The target is an MFS transporter from unclassified Blastocatellia, and the sequence used may be a single domain of it.

Target sequence: MKSEFKFHDVLRVRFADTDLQGIVFNGNYLTYYDNAWTEYFRAMGLTYGFLLESGVDTVLARTSIEFKSVARFDDLLEVYARISSMGRTSLIFDFEIYPKDEDRLISKAISVYVCVDPKTLGKIEVPEWLRGQISEFEEREFRN

Starting nanobody (VHH): EVQLVESGGGLVQAGGSLRLSCVASGIELGNNIVAWYRQPPGNERDWVATITKRATGYADSVKGRFTVSRDNAKNTLYLQMNSLEPEDTATYYCWDNKQKIWGQGTLVTVSS

A model of the two together, with the target as the first chain:
């Protein structure tokens, strides 16, 4: 599964991320995935600011998260991210989290982001230039 | 020093055409993500078109009328603007995403 990803982010679990048992609070996984979204685009040369200035933003429309094992305070995590498909207006992200240097799956998610106009939040098509940049980064062609 | 210089702006009647150029110096545009933006009088800067290694993209308001292209031998980005409308009146800027730099702009005025 890791071999299917071109990109991962690295983060350390902070005390504030954990519950009373010292385990990452389930809701905080959304924060890890959101940060990975940001860093994913940055790795292909696209800052969030550039996306906004280019007339495209996204909103999270749906996410499905599976919790397979725990992460604890001070763990170093690798958050893998990729776009697995693109619709007319949507980007489907796959995420997987592992401890650094281990193959133990901590969590995985599938998230649907919808492209929107940054000023109106009205739904827009995924821009053709963005499709091209994603295809270049993922080294694959996507069916619409 | 690194700079982008736009040219080709001017006064044109509605329905007319212009071709803008953006010449880069001190950098190679190559396969960089480069883009055209415009700032209408009294308004914010709006995205117009982007060219990447594999694809181009256009704002809905200019699709079918504007074409972005580049000539790497001349280190130049182009914007061909056809069927111009008064609403296209703006200062047009080019942007190189790798270097995070703007040109100084070229004014396009479309009269009725």
């Amino acid at each position: 599964m890791k071999s299917e990803f071109k990109f991962h982010d690295v983060l350390r679990v902070r005390f504030a991320d954990t519950d009373l048992q010292g385990i990452v609070f389930n809701g905080n996984y959304l924060t890890y995935y959101d940060n990975a979204w940001t860093e994913y685009f940055r790795a292909m040369g696209l800052t969030y600011g550039f996306l906004l200035e280019s007339g495209v933003d996204t909103v999270l429309a749906r996410t499905s998260i599976e919790f397979k094992s725990v992460a604890r305070f001070d763990d170093l995590l690798e958050v893998y991210a990729r776009i697995s498909s693109m619709g007319r207006t949507s980007l489907i992200f796959d995420f997987e989290i592992y401890p650094k240097d281990e193959d133990r799956l901590i969590s995985k998610a599938i998230s649907v982001y919808v492209c929107v106009d940054p000023k109106t939040l009205g739904k827009i098509e995924v821009p053709e230039w963005l499709r091209g940049q994603i295809s270049e980064f993922e080294e694959r062609e996507f069916r619409n | 020093e690194v700079q982008l210089v736009e040219s080709g702006g001017g006064l044109v009647q509605a329905g007319g055409s212009l071709r803008l150029s953006c010449v880069a110096s001190g950098i190679e545009l190559g396969n960089n993500i480069v883009a055209w933006y415009r700032q209408p009088p009294g308004n914010e800067r709006d995205w117009v078109a982007t060219i990447t290694k594999r694809a181009t993209g256009y704002a809905d308001s200019v699709k079918g009328r504007f074409t972005v292209s580049r000539d790497n031998a001349k280190n130049t980005l182009y914007l061909q603007m056809n069927s111009l409308e008064p609403e296209d009146t703006a200062t047009y800027y080019c942007w190189d995403n790798k270097q995070k730099i703007w040109g100084q702009g070229t004014l396009v005025t479309v009269s009725s």

Residues are numbered sequentially along each chain, not by an antibody scheme. All structures and effects described here are computed predictions and may not reflect real binding.

The starting binder sits against a largely helical surface. Its I33, in CDR1, lies against target L46, F50 and Q133. From CDR3, W95 and N97 also meet target F50, and N97 hydrogen bonds to the backbone of target G45. In CDR2, T50 and T52 rest on target W129, while K53 forms a salt bridge with target E136 and R54 with both E136 and E141. Framework residues Y37 and W47 contact target E53, and W47 also reaches target S54. Each trial is compared with its parent, the best design up to that point.

## Trial 1: T52V

The binder is modified through T52V, and its predicted affinity for the target falls. In the parent, binder T52 rests on the indole ring of target W129. Valine is similar in shape, with a methyl in place of the hydroxyl, and would seem to suit an aromatic neighbor. Yet the variant cannot be placed reliably on the target, so there are no new contacts to explain the loss.

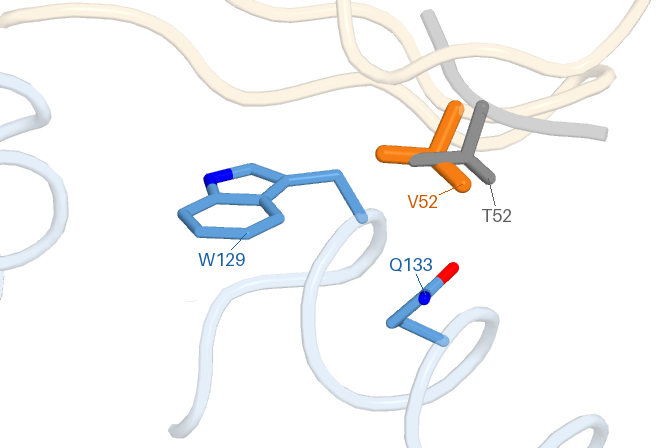
T52V near target W129 and Q133, with the old side chain in gray, the new one in orange and target residues in blue. Throughout, dashed lines are the polar contacts of just the one model drawn; the text follows the consensus of the predictions, so the two can differ.

## Trial 2: A55G

For the A55G variant, the predicted binding affinity declines. Binder A55, in CDR2, only grazes target E128 and W129. Glycine removes its methyl group and frees the backbone, and the variant's position on the target becomes uncertain. The loss of such slight contacts does not readily account for this.

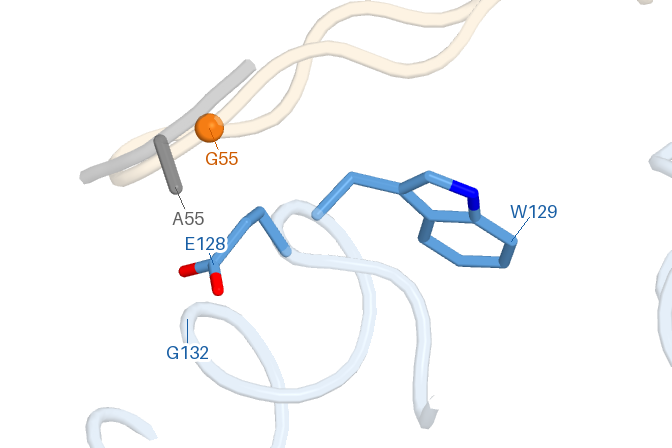
A55G with target E128, W129 and G132.

## Trial 3: T50N

T50N is predicted to destabilize the complex with the target. Binder T50 lies against target W129, whereas the asparagine variant has no dependable binding position. A polar amide may be a poorer partner for the ring than threonine, which offers a methyl group.

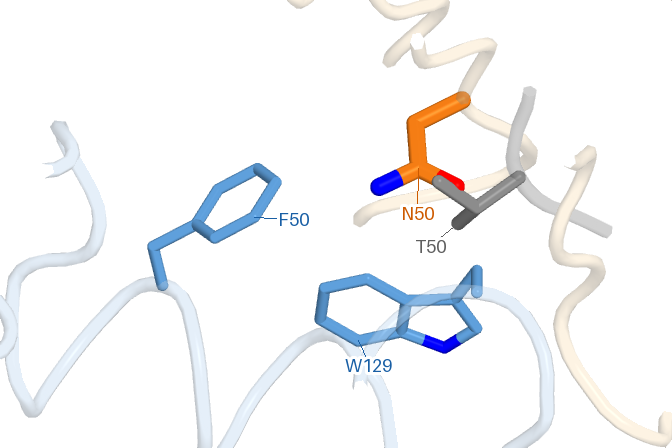
T50N with target F50 and W129.

## Trial 4: T52N and T56S

Variant T52N/T56S behaves as a compromised binder in the prediction. In the parent, binder T52 contacts target W129, and T56 brushes target E128 and W129. Both substitutions remove a methyl group near that ring, and no clear binding arrangement emerges. Lost nonpolar contact may contribute, but the two effects cannot be separated.

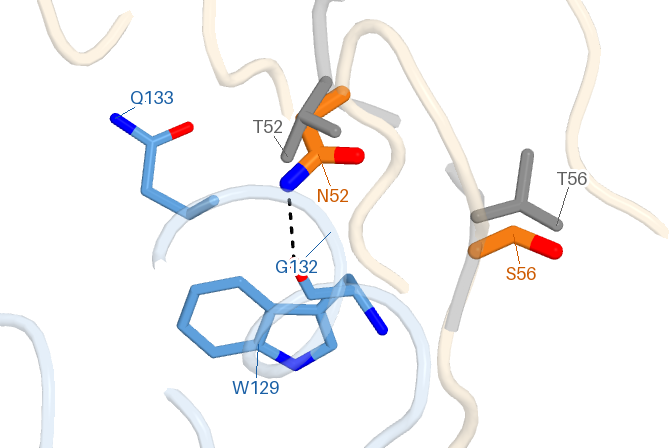
T52N and T56S with target W129, G132 and Q133.

## Trial 5: N97R

With N97R, the binder's modelled hold on the target loosens. Binder N97 hydrogen bonds to the backbone of target G45 and lies against target F50. Arginine can also donate hydrogen bonds, but it is charged and much longer, so it probably fits this spot poorly. The variant's placement is unresolved.

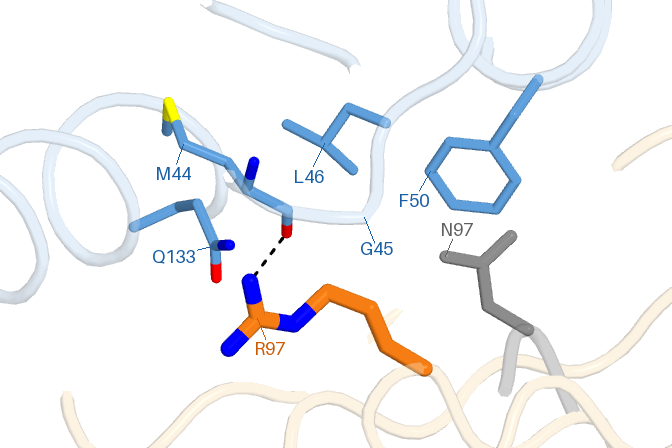
N97R with target M44, G45, L46, F50 and Q133.

## Trial 6: V34M

Through V34M, the binder's predicted affinity for the target rises. Neither valine nor methionine at this CDR1 position makes a persistent target contact, so direct contacts do not explain the gain. Position 34 typically faces the nanobody core, where a longer side chain might adjust the support for the neighboring I33. V34M is carried forward into the new parent.

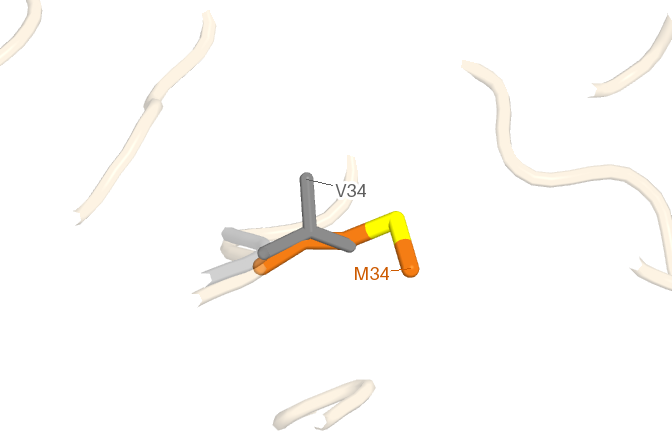
V34M, with no target residue close enough to be drawn.

## Trial 7: L29I and A55G

For the L29I/A55G variant, the computed binding affinity holds roughly steady. Binder position 29, in CDR1, has no lasting target contact with either side chain. In this parent, binder A55 rests against target W129, which glycine only skims. Binder Y37 also loses a hydrogen bond to target S54, and binder W47 loses contact with target W129.

The decline seen with A55G in trial 2 does not recur, though either M34 or I29 could account for the difference. The parent is retained.

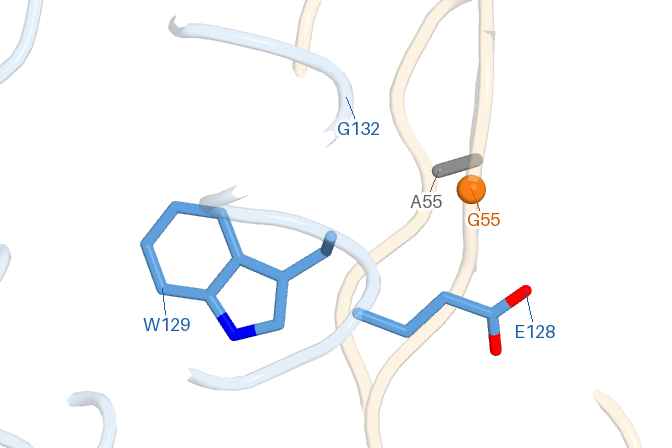
A55G with target E128, W129 and G132.

## Trial 8: T52V

T52V, now made alongside M34, is predicted to destabilize the complex greatly. Binder T52 still contacts target W129 in the parent, and the valine variant again has no reliable placement. M34 does not make this substitution acceptable, and the contacts leave the reason open.

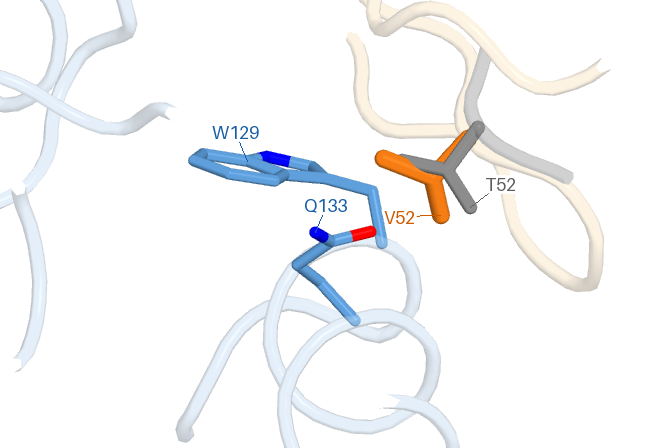
T52V with target W129 and Q133.

## Trial 9: N97R

Variant N97R, built on the M34 parent, is modelled as a severely compromised binder. It gives up the asparagine that bonds to the backbone of target G45 and meets target F50, and no convincing complex is obtained. The same direction of change in two backgrounds suggests that this site suits a short, neutral hydrogen-bonding group better than a long cation.

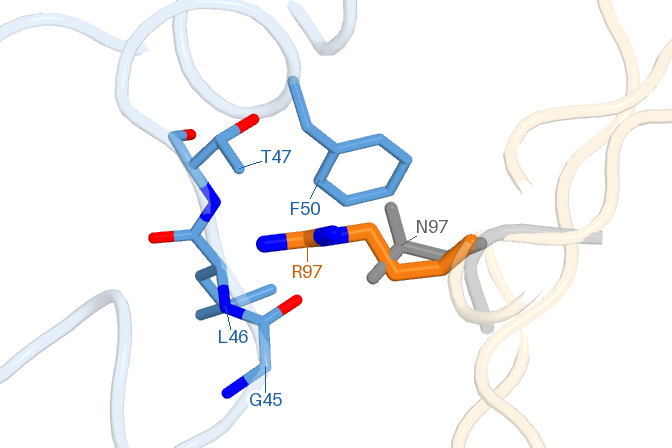
N97R laid onto the earlier design's pose, with target G45, L46, T47 and F50.

## Trial 10: T56V

With T56V, the predicted hold on the target loosens. Threonine and valine at binder position 56 both make only marginal contact with target E128 and W129, so the more hydrophobic side chain gains nothing evident. Nearby, binder R54 loses its contact with target S135, which may reflect a small shift in CDR2.

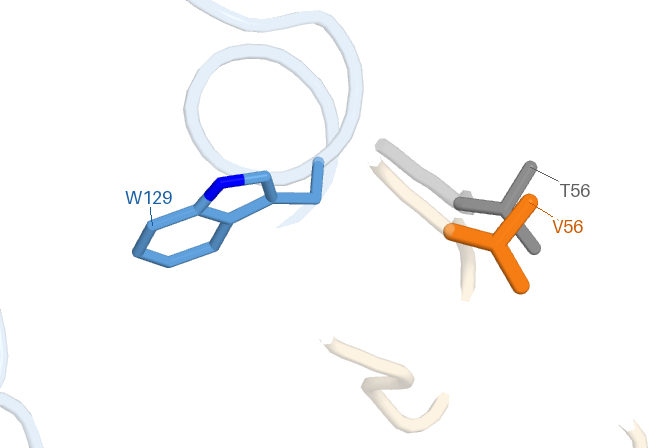
T56V beside target W129.

## Trial 11: I33H and T56S

The binder is modified through I33H and T56S, and its predicted affinity falls sharply. Binder I33 fits among target L46, F50 and Q133, while T56 sits at the fringe of target E128 and W129. The variant cannot be positioned with confidence. A flat, polar histidine plausibly matches the largely hydrophobic patch less well than isoleucine, but T56S may also contribute.

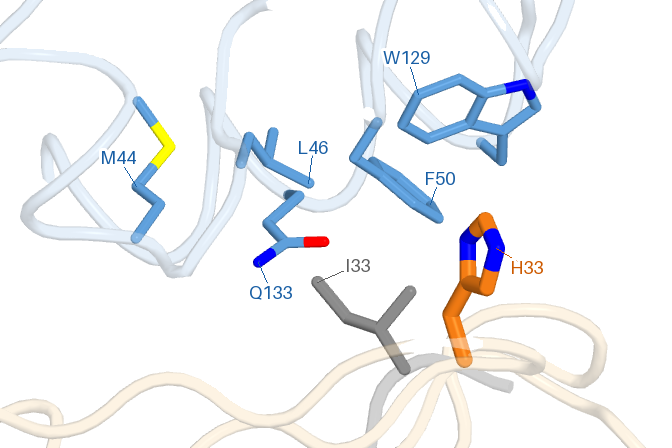
I33H with target M44, L46, F50, W129 and Q133.

## Trial 12: I33K and R54F

For the I33K/R54F variant, the expected binding affinity declines steeply. In the parent, binder I33 contacts target L46, F50 and Q133, and binder R54 runs along target G132, S135 and E136 to form a salt bridge with E141. The substitutions put a charge at a hydrophobic site and remove one from an acidic site. Either could explain why the variant finds no well-defined position.

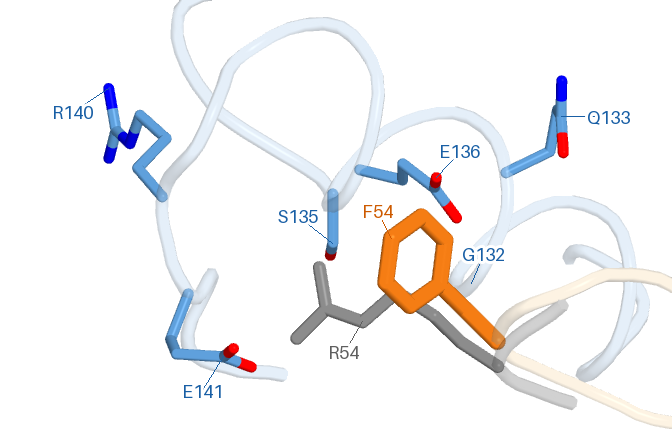
R54F laid onto the earlier design's pose, with target G132, Q133, S135, E136, R140 and E141.

## Trial 13: T52V and A55G

Together, T52V and A55G are predicted to stabilize the complex greatly. Binder V52 keeps threonine's contact with target W129 and adds target Q133, while G55 only skims W129, where alanine rested against it. Binder I33 gains contact with target G45, and binder T50 with target F50. These gains come despite losses in the framework: binder Y37 gives up its contact with target E53 and its hydrogen bond to target S54, and binder D46 loses a salt bridge with target K119.

T52V alone was unfavorable on this same parent, and A55G brought no gain in its earlier trials, so the benefit appears to belong to the pair. One possibility is that glycine gives CDR2 the room or flexibility to seat valine against the target helix. Both substitutions enter the new parent.

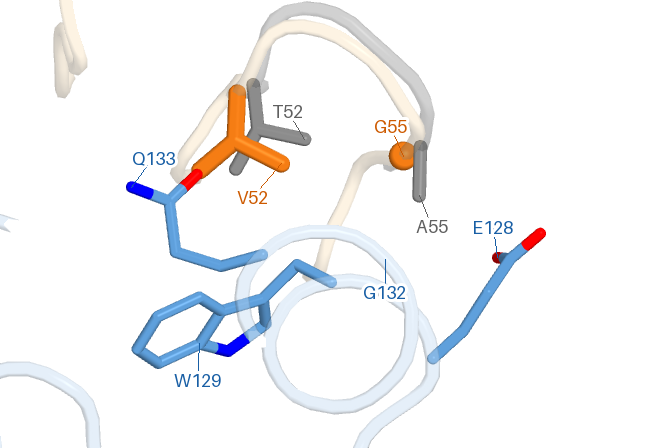
T52V and A55G with target E128, W129, G132 and Q133.

## Trial 14: K98T

Variant K98T behaves as an improved binder in the prediction. Neither lysine nor threonine at this CDR3 position contacts the target consistently. Elsewhere, binder A35 comes against target F50, and binder Y37 regains contact with target E53. The effect therefore seems indirect, perhaps a small adjustment in how the binder sits. K98T is carried forward.

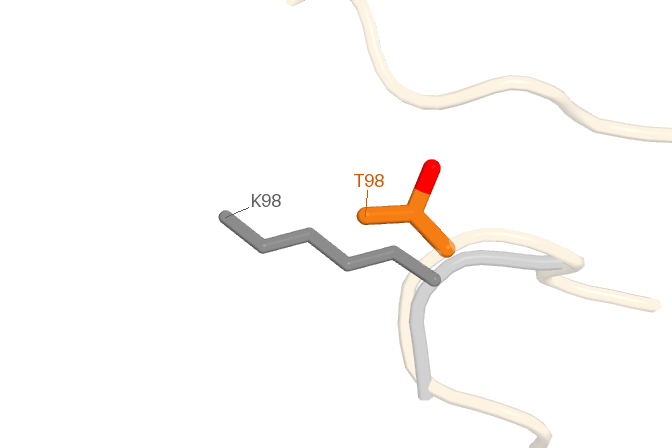
K98T, with no target residue near enough to be shown.

## Trial 15: G55T

With G55T, the modelled hold on the target loosens drastically. Binder G55 makes only glancing contact with target W129, and the threonine variant has no trustworthy placement. A branched side chain may crowd the ring or restrict the loop. This agrees with trial 8, where V52 also fared poorly without glycine at position 55. The parent is retained.

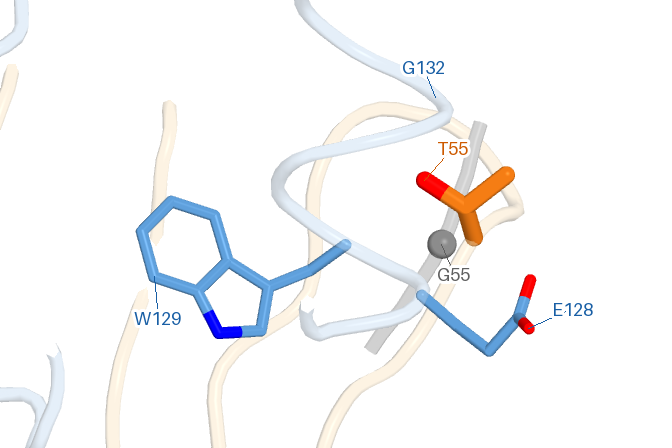
G55T with target E128, W129 and G132.

## Trial 16: V52F and R54L

The binder is modified through V52F and R54L, and its predicted affinity drops sharply. Binder F52 meets the same target residues as valine, W129 and Q133. Binder L54 keeps contact with target G132 but loses S135 and arginine's salt bridges with E136 and E141. Binder I33 also parts from target L46 and Q133, and binder T50 from target W129. The bulky ring may push the surfaces apart while leucine forfeits the charge pairing, but their shares are unknown.

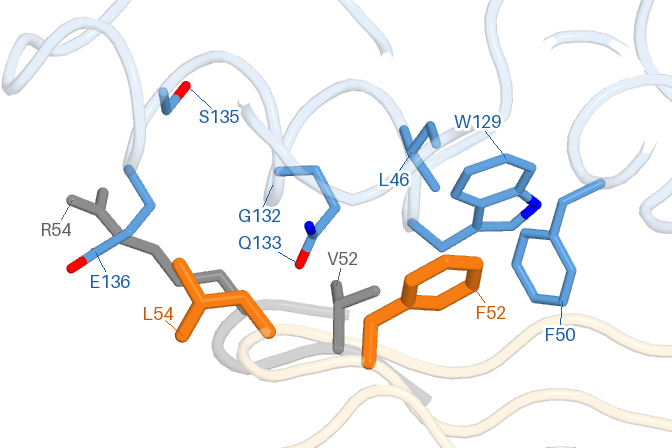
V52F and R54L with target L46, F50, W129, G132, Q133, S135 and E136.

## Final design

The best design is that of trial 14, carrying V34M, T52V, A55G and K98T. It is predicted to bind far better than the starting design, with a confidently modelled interface.

Final sequence: EVQLVESGGGLVQAGGSLRLSCVASGIELGNNIMAWYRQPPGNERDWVATIVKRGTGYADSVKGRFTVSRDNAKNTLYLQMNSLEPEDTATYYCWDNTQKIWGQGTLVTVSS

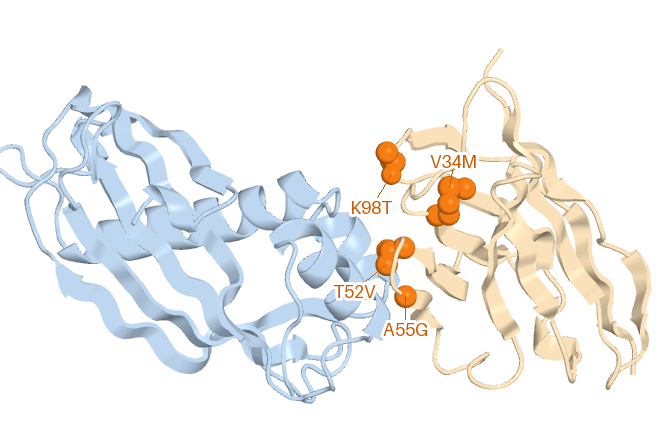
The whole final complex, with the target in pale blue, the binder in pale orange and side chains that differ from the start as orange spheres.

## What the predictions favor

The predictions favor compact side chains over the hydrophobic surface formed by target L46, F50 and W129. Binder I33, A35, T50 and V52 cover this area, with valine at 52 favored only when paired with glycine at 55. At its border, a short, neutral N97 bonds to the backbone of target G45. Positive residues at binder 53 and 54 complement target E136 and E141, and framework Y37 and W47 cover target E53 and S54, with Y37 hydrogen bonding to E53. M34 and T98 help without persistent target contact. Binder D60 remains near the like-charged target D117, a possible repulsion that is untested.

The predictions disfavor asparagine at binder 50, arginine at 97, valine at 56, and alanine or threonine at 55 when V52 is present. They also argue against polar or charged residues at 33, asparagine or phenylalanine at 52, serine at 56 and hydrophobic replacements for R54, although that evidence comes only from paired substitutions.